Client: I have a target and a starting nanobody, a single-domain antibody of 120 residues. Residues are numbered straight along each chain, not by an antibody scheme.
Target: MQESKEPSIEIASVGIGDIGIESTTLNVTLSVHNPMPIGGTLKSVKFSVFLLKENNESFLGDGEKDNVRIEGGGVTRAEIPVKLKNAAVISAAGGLIGGDLDIVVRGTAAVDLKIAAPEIPFEKKVKINGFLKG
Starting nanobody: QVQLVESGGGLVQPGGSLRLSCAASGFTLSSKIMSWVRQAPGEGFEWVSSILPDGETVDGDSAKGRFTTSRDDAKNTLYLQMSNLQPEDTGVYYCATLPLLFFRGAKVSWGQGTQVTVSS

Modelled complex:
Amino acid sequence: MQESKEPSIEIASVGIGDIGIESTTLNVTLSVHNPMPIGGTLKSVKFSVFLLKENNESFLGDGEKDNVRIEGGGVTRAEIPVKLKNAAVISAAGGLIGGDLDIVVRGTAAVDLKIAAPEIPFEKKVKINGFLKG
Amino acid sequence: QVQLVESGGGLVQPGGSLRLSCAASGFTLSSKIMSWVRQAPGEGFEWVSSILPDGETVDGDSAKGRFTTSRDDAKNTLYLQMSNLQPEDTGVYYCATLPLLFFRGAKVSWGQGTQVTVSS
């Protein structure tokens, strides 16, 4: 059994929110694991979302959230909306038909655990399954 | 309820032009992202172009400089004007309601397709 003394950040899920005329919302859910028994605060999270295609990254949008309470000895989830311009998504992805979408989420979280205030970088590749014509 | 009917395909010589139409019923074209996709015999689908509700178009590599996508909102009809056609453009062309790329479980509507054949 391995314990970390540092908080860790993971991407729990990526989902599609509202689809508007010019933009679409992507909801990124982060999981913050706090190994310390005392709770704290996620003071800020800032991240960018990129489409990974043929080893190239295309910027899709940014997300941020401030002042989220972190439970002690547990996992706290935060859902953060990212506004993506529809034209940019289509341009970057080439209108993917039946293919999977590789997203890279890259950012930094500033965590205040009262006895420590680390800034934690995180990066995660997330695969979003595509659709197929039947 | 939702129906998409493509037309305007045919046989054309290399270098020729065609205009494809897609008549929509059961929904308003300008409320959705509409796409043209094509399929050559025995191959997968290839995205050709898309038009967004605000009228902005995004072209795939095969379409740039040769094909123009447009929409007539009064007729609820999508168009693909194709020029300088080559044998590699041969295939069945579909219009489709494609949700954005984050498509797990997303519903896609397709027409029956219209055949384009480019041959000497």
What is this target, and where is the site?

Consultant: It is a LEA-2 subgroup domain-containing protein from Methanolacinia, possibly one domain of the full protein. The site combines strand residues (I16, T24, L26, L84, L101, I103, I128), a helical stretch (N86, A87, V89, I90, S91) and loops at I19–E22, G94–G98 and N129–G134. Most of it is nonpolar, with a negative charge at E22 and a positive one at K133. Every structure and every binding outcome we discuss is a model's computation; no assay has tested any of it.

Client: Round 1 swaps D54H + V58T in CDR2 and R104Q in CDR3. What do the old residues touch, and how does the variant stack up against the current lead, which is the starting design?

Consultant: The model gives the starting design no trustworthy placement on the target, so D54, V58 and R104 have no contacts to report. The variant is predicted to rank behind it, and the lead stays. H54, T58 and Q104 have no reliable placement either. The swaps remove a negative charge, a greasy side chain and a positive charge, but nothing shows which matters.

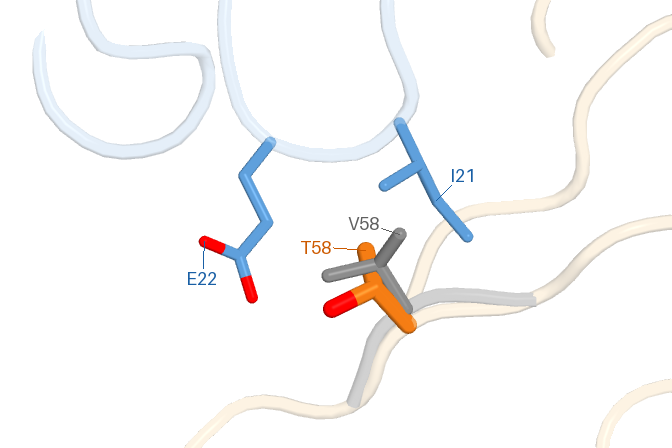
V58T in close-up, with the old side chain gray, the new one orange, and target residues I21 and E22 blue. Only one of the repeated predictions is pictured each time, with dashes for its possible hydrogen bonds; the description keeps to bonds found in a majority of the models.

Client: Round 2 swaps I33L in CDR1 and L100V + F102L in CDR3. Does that make the binder stickier?

Consultant: The old residues are those of the same unplaced start, so no contacts can be assigned to them. The prediction is no, less sticky, and the lead is unchanged. L33, V100 and L102 are all still nonpolar, though F102L gives up an aromatic ring. With no dependable pose, the cause stays open.

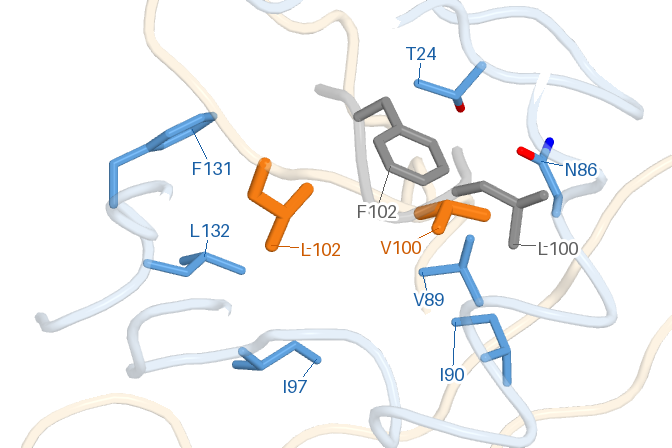
F102L and L100V, drawn with target residues T24, N86, V89, I90, I97, F131 and L132.

Client: Round 3 swaps E56V + V58T in CDR2 and F102A in CDR3. Is the effect on affinity positive, negative or null?

Consultant: E56, V58 and F102 start without defined partners. The predicted effect is negative, so the starting design remains the lead. V56, T58 and A102 gain no defined partners. F102A strips away a large aromatic side chain, but two other swaps come with it and the blame can't be divided.

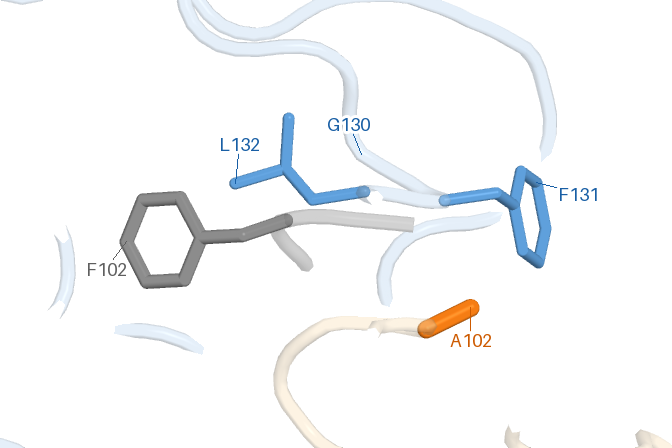
F102A, drawn with target residues G130, F131 and L132.

Client: Round 4 swaps I33H in CDR1, L52F in CDR2 and F103L in CDR3. What happens to binding?

Consultant: None of the three old residues has a reliable contact. Binding likely goes down, and the lead is kept. H33, F52 and L103 are no better placed. I33H puts a polar ring where a greasy side chain was, while L52F adds bulk; the model doesn't show which counts.

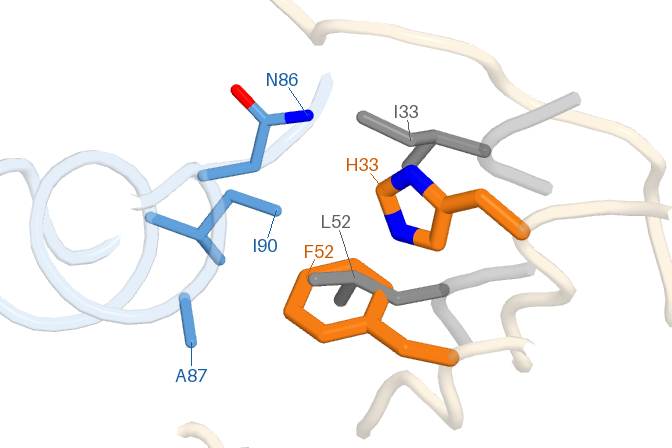
L52F and I33H, drawn with target residues N86, A87 and I90.

Client: Round 5 swaps L52F + P53G in CDR2 and F102Y in CDR3. What is the binding consequence?

Consultant: L52, P53 and F102 have no contacts that can be trusted. The prediction is reduced binding, so nothing is carried forward. F52, G53 and Y102 lack a dependable position too. Glycine makes the backbone at 53 more flexible and tyrosine adds a hydroxyl at 102, but neither can be tied to the result.

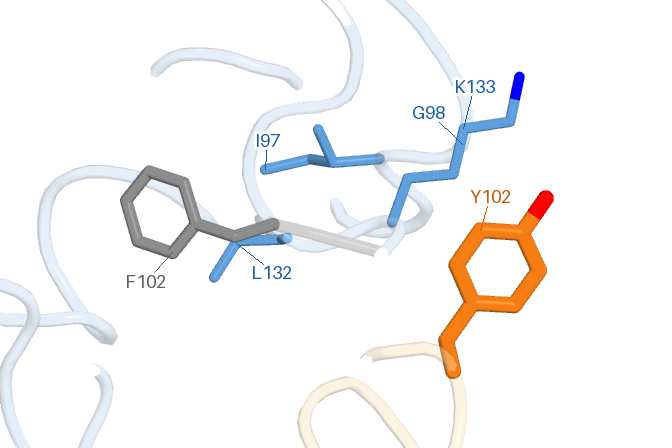
F102Y, drawn with target residues I97, G98, L132 and K133.

Client: Round 6 swaps D54L in CDR2 and F102Y + V108L in CDR3. Beneficial, detrimental or neutral?

Consultant: As before, the old residues have no settled partners. The predicted label is detrimental, and the start stays in the lead. L54, Y102 and L108 find no settled partners. D54L trades a charge for a greasy side chain, yet the structures don't explain the drop.

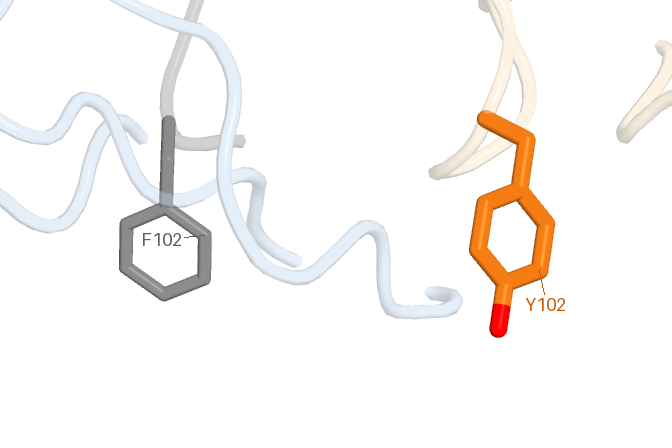
F102Y, with no target residue close enough to be drawn.

Client: Round 7 swaps E56Y in CDR2 and L100F + F102D in CDR3. Ahead of the current lead or behind it?

Consultant: E56, L100 and F102 have no assigned contacts in the lead. The variant is predicted to fall behind it, and is dropped. Y56, F100 and D102 come without a trustworthy pose. F102D is the most drastic chemical change, from an aromatic ring to a negative charge, but the round doesn't isolate it.

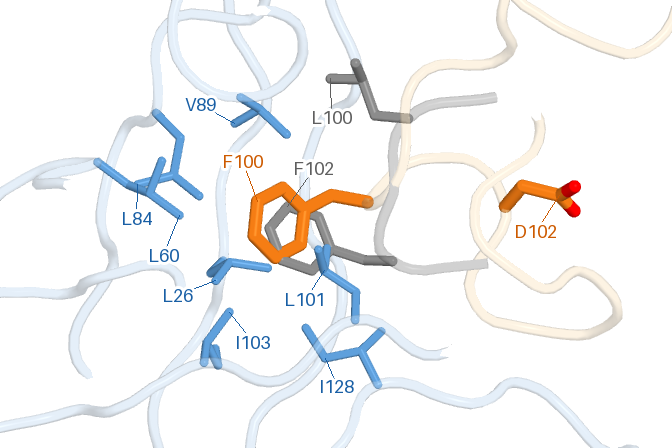
L100F and F102D, drawn with target residues L26, L60, L84, V89, L101, I103 and I128.

Client: Round 8 swaps L52I + E56S in CDR2 and L100F in CDR3. Stickier?

Consultant: The lead still offers no firm contacts for L52, E56 or L100. The prediction is no, less sticky, so the start is retained. I52, S56 and F100 have no firm contacts. L52I barely changes size or polarity, E56S removes a charge and L100F adds a ring; the cause can't be read from the model.

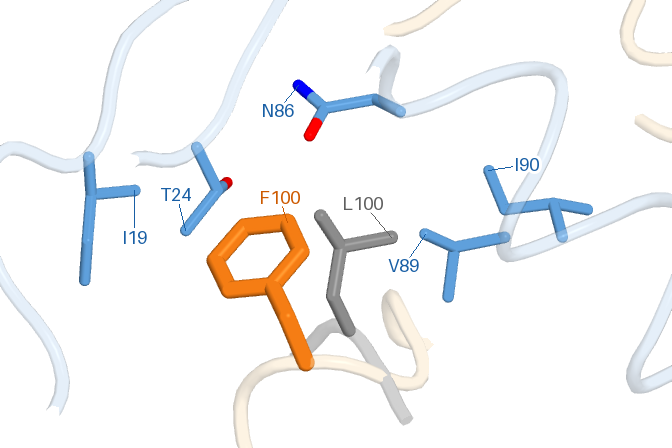
L100F, drawn with target residues I19, T24, N86, V89 and I90.

Client: Round 9 swaps L100P + L101P + R104Q, all in CDR3. What is the effect on affinity?

Consultant: In the lead these three have no reliable contacts. The predicted effect is positive, and large: this variant becomes the current lead. The complex now has a usable pose. P100 rests against I19, P101 sits against N86, V89 and L96, and the Q104 side chain hydrogen-bonds to the backbone of N129. Proline is nonpolar and stiff, which may help the loop hold its shape. R104Q also appeared in round 1 without a gain, so it doesn't look sufficient alone, but the three swaps aren't separated here.

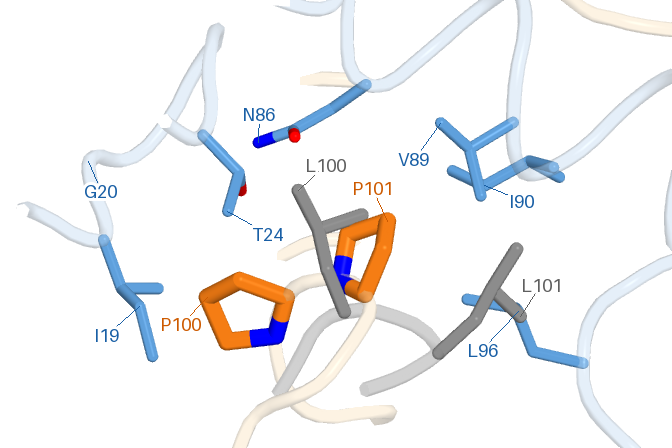
L101P and L100P, drawn with target residues I19, G20, T24, N86, V89, I90 and L96.

Client: Round 10 swaps S50T + P53F in CDR2 and P100L in CDR3. What happens to binding?

Consultant: In the lead, S50 only grazes I90, P53 lies against I21 and P100 against I19. Binding likely stays put, so the lead is unchanged. The pose moves: T50 contacts I90 properly, F53 reaches I19 and I21, and L100 meets T24, N86, V89 and I90. V58 also gains I90. In exchange, D54 turns to I21, losing E22 and its backbone hydrogen bond there, and E56 leaves A87. Gains and losses may roughly cancel.

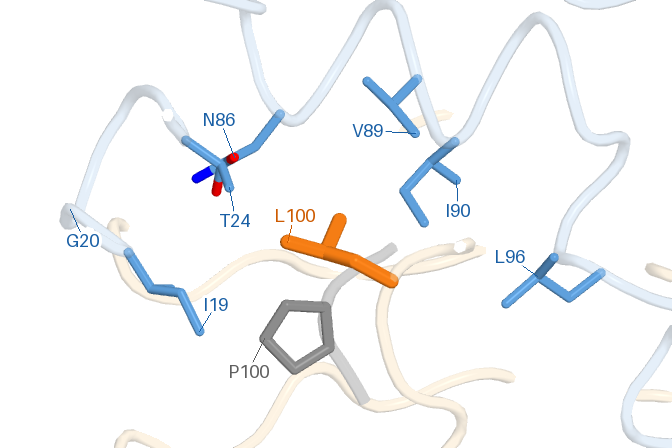
P100L, drawn with target residues I19, G20, T24, N86, V89, I90 and L96.

Client: Round 11 swaps P100A + F102V + V108I, all in CDR3. What is the binding consequence?

Consultant: P100 touches I19, and V108 touches F131 and L132. F102 does much more, contacting I16, T24, L26, L84, V89, L101, I103 and I128. The prediction is greatly reduced binding, and the lead holds. The variant has no dependable pose, so A100, V102 and I108 have no contacts to cite. Valine is smaller than phenylalanine and has no ring, so it may fill that greasy pocket poorly, though the other swaps could contribute.

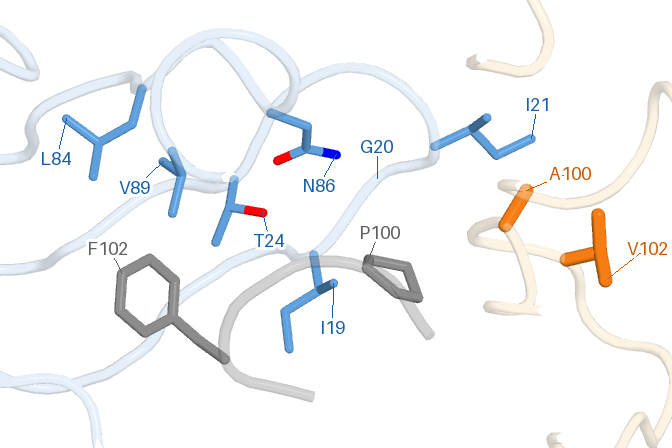
F102V and P100A, drawn with target residues I19, G20, I21, T24, L84, N86 and V89.

Client: Round 12 swaps P53Q in CDR2 and P99A + F102V in CDR3. Which label?

Consultant: P53 lies against I21, P99 against F131, and F102 fills the same large nonpolar pocket. The predicted label is strongly detrimental, and the lead stays. Q53, A99 and V102 all lack a reliable placement. F102V is shared with round 11, which makes lost bulk in the pocket a plausible common cause, but neither round tests it alone.

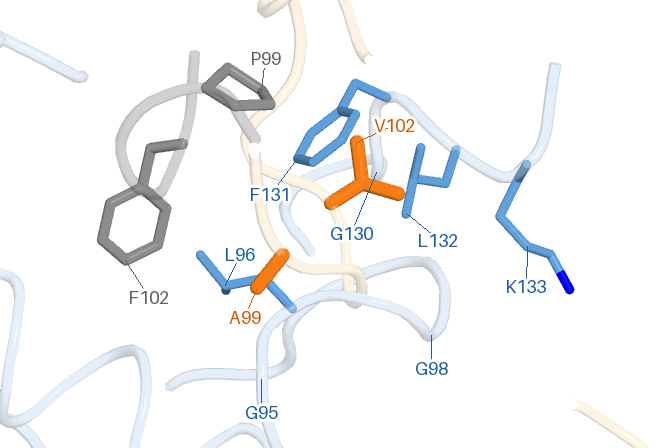
F102V and P99A, drawn with target residues G95, L96, G98, G130, F131, L132 and K133.

Client: Round 13 swaps L98N + F103D + A106G, all in CDR3. How does it compare with the current lead?

Consultant: L98 packs against F131, F103 against I19, and A106 makes only faint contact with F131. The variant is predicted to come out ahead, and becomes the current lead. N98 lightly touches G95, I97 and F131, D103 keeps I19, and G106 has no lasting contact. The backbone of P101 gains a hydrogen bond to T24. That bond may help, but the contacts don't fully account for the gain or say which swap brings it.

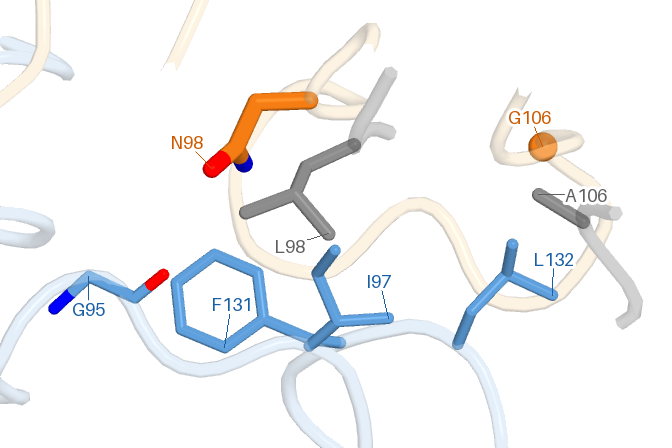
L98N and A106G, drawn with target residues G95, I97, F131 and L132.

Client: Round 14 swaps I33L in CDR1, S50Y in CDR2 and G106H in CDR3. Does the binder get stickier?

Consultant: I33 packs against I90, S50 just brushes it, and G106 touches nothing consistently. The prediction is no, far less sticky, so the lead survives. L33 and Y50 both press on I90, H106 has no steady partner, and F102 loses L26. Tyrosine is much bulkier than serine and may crowd this spot, but that is only a guess with three swaps together.

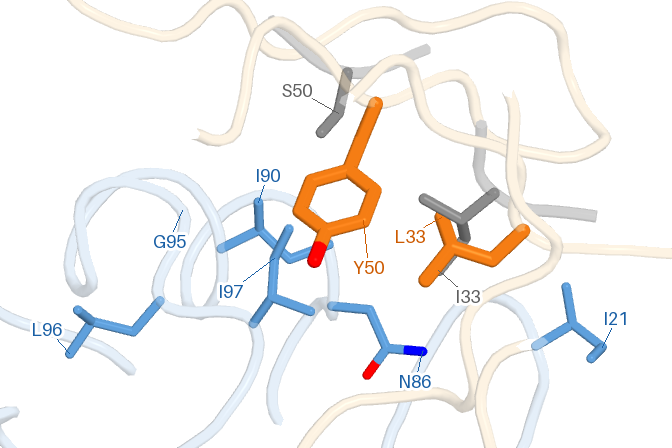
S50Y and I33L, drawn with target residues I21, N86, I90, G95, L96 and I97.

Client: Round 15 swaps S50N in CDR2 and P100T + V108N in CDR3. Positive, negative or null for affinity?

Consultant: S50 again grazes I90, P100 lies on I19 and V108 on L132. The predicted effect is strongly negative, and the lead is kept. N50, T100 and N108 have no trustworthy placement. V108N puts a polar side chain against greasy L132, a likely mismatch, though the round doesn't single it out.

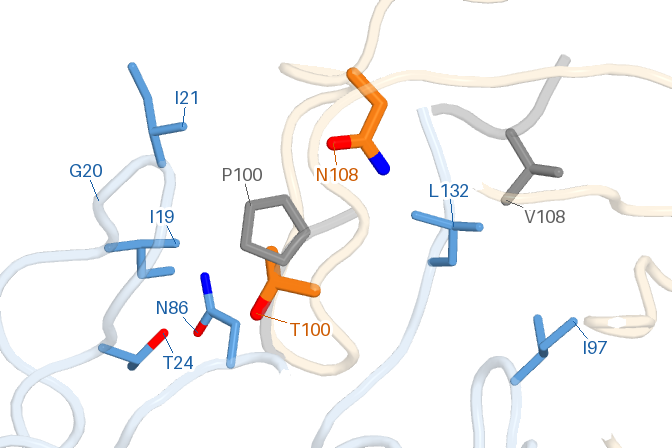
P100T and V108N, drawn with target residues I19, G20, I21, T24, N86, I97 and L132.

Client: Round 16 swaps D54G + T57V in CDR2 and V108M in CDR3. What happens to binding?

Consultant: D54 packs against E22 although both are negatively charged. T57 has no lasting contact, and V108 sits on L132. Binding likely goes up, and this variant becomes the current lead. The backbone of G54 hydrogen-bonds to E22, and V57 still touches nothing steadily. M108 reaches I97, F131 and K133, and its backbone bonds with that of L132. G106 gains a backbone-to-backbone bond with L132, N98's side chain bonds to the backbone of L96, and K107 packs on G134; P101 loses its bond to T24. Removing the repulsion at E22 probably helps, but the longer M108 may too.

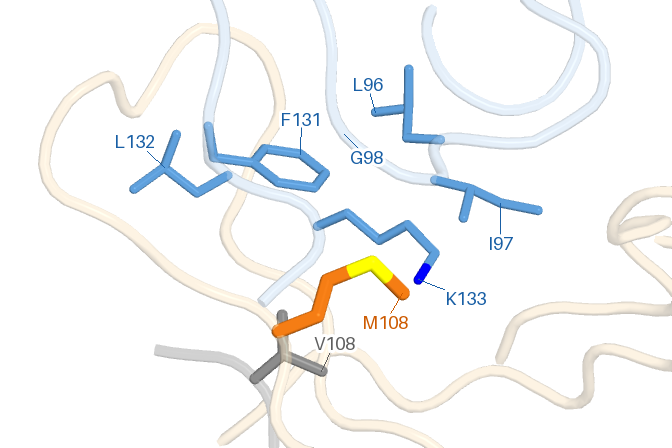
V108M, drawn with target residues L96, I97, G98, F131, L132 and K133.

Client: Round 17 swaps P99G + F102Y + G106Q, all in CDR3. What is the binding consequence?

Consultant: P99 packs on F131, F102 fills its nonpolar pocket, and G106 shares the backbone bond with L132. The prediction is greatly reduced binding, so the lead is not replaced. G99, Y102 and Q106 keep no steady contact, and the contacts of N98 to L96, D103 to I19 and K107 to G134 vanish as well. Tyrosine's hydroxyl may suit the oily pocket badly, but the other two swaps could share the blame.

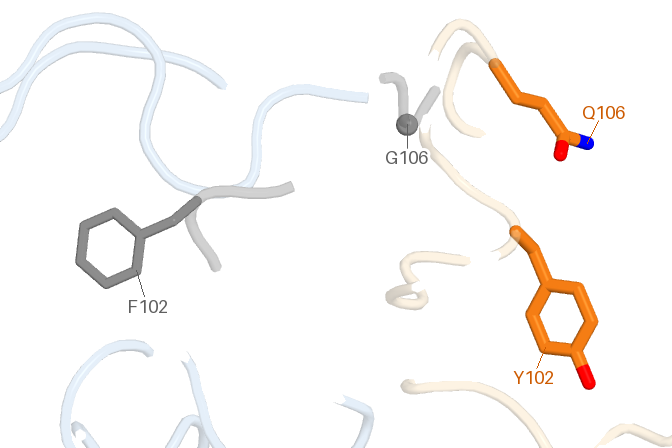
F102Y and G106Q, with no target residue close enough to be drawn.

Client: Those are all the rounds. Which design finishes in front?

Consultant: The round 16 variant. It differs from the start by L100P + L101P + R104Q, then L98N + F103D + A106G, then D54G + T57V + V108M. It is predicted to bind far better than the start, with moderate confidence in its interface.
Final nanobody: QVQLVESGGGLVQPGGSLRLSCAASGFTLSSKIMSWVRQAPGEGFEWVSSILPGGEVVDGDSAKGRFTTSRDDAKNTLYLQMSNLQPEDTGVYYCATNPPPFDQGGKMSWGQGTQVTVSS

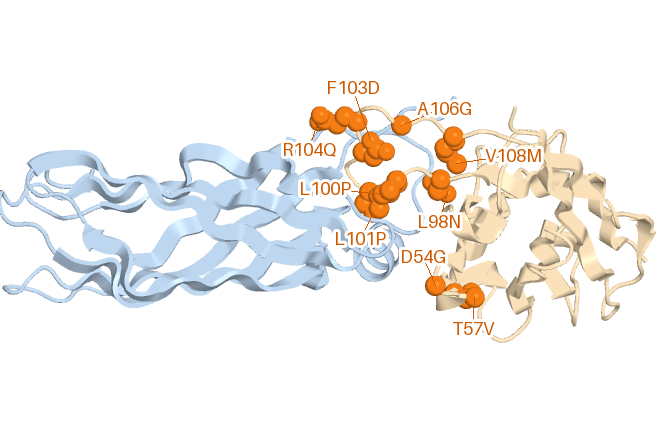
The whole final complex, with the target pale blue, the binder pale orange, and side chains that differ from the start shown as orange spheres.

Client: So what does this target want from a binder?

Consultant: The predictions favor a large nonpolar anchor in CDR3. F102 has the widest set of contacts, and every round that changes it ranks lower, though always alongside other swaps. Keep the aromatic ring, and be wary of smaller, polar or charged replacements.

Around it, favor compact nonpolar residues: P99 against F131, P100 against I19, and P101 against N86, V89 and L96. Position 100 has some latitude, since leucine came out level in round 10, while alanine and threonine appear only in rounds that fell far behind. At 108, a long nonpolar side chain such as methionine suits I97, F131 and the nonpolar part of K133; asparagine looks risky.

Polar groups have their place at the edges, where the side chains of Q104 and N98 bond to the target's backbone at N129 and L96. G106 is worth keeping for its backbone bond with L132.

In CDR1 and CDR2, I33, L52, P53 and V58 add nonpolar contacts, chiefly around I90, A87 and I21. Keep position 50 small, as tyrosine and asparagine there both accompany large losses. Avoid a negative charge at 54, next to E22; glycine is the better-supported choice. The framework helps too, with W47 and V37 near I97, and W110 and F45 near K133, so those are best left alone.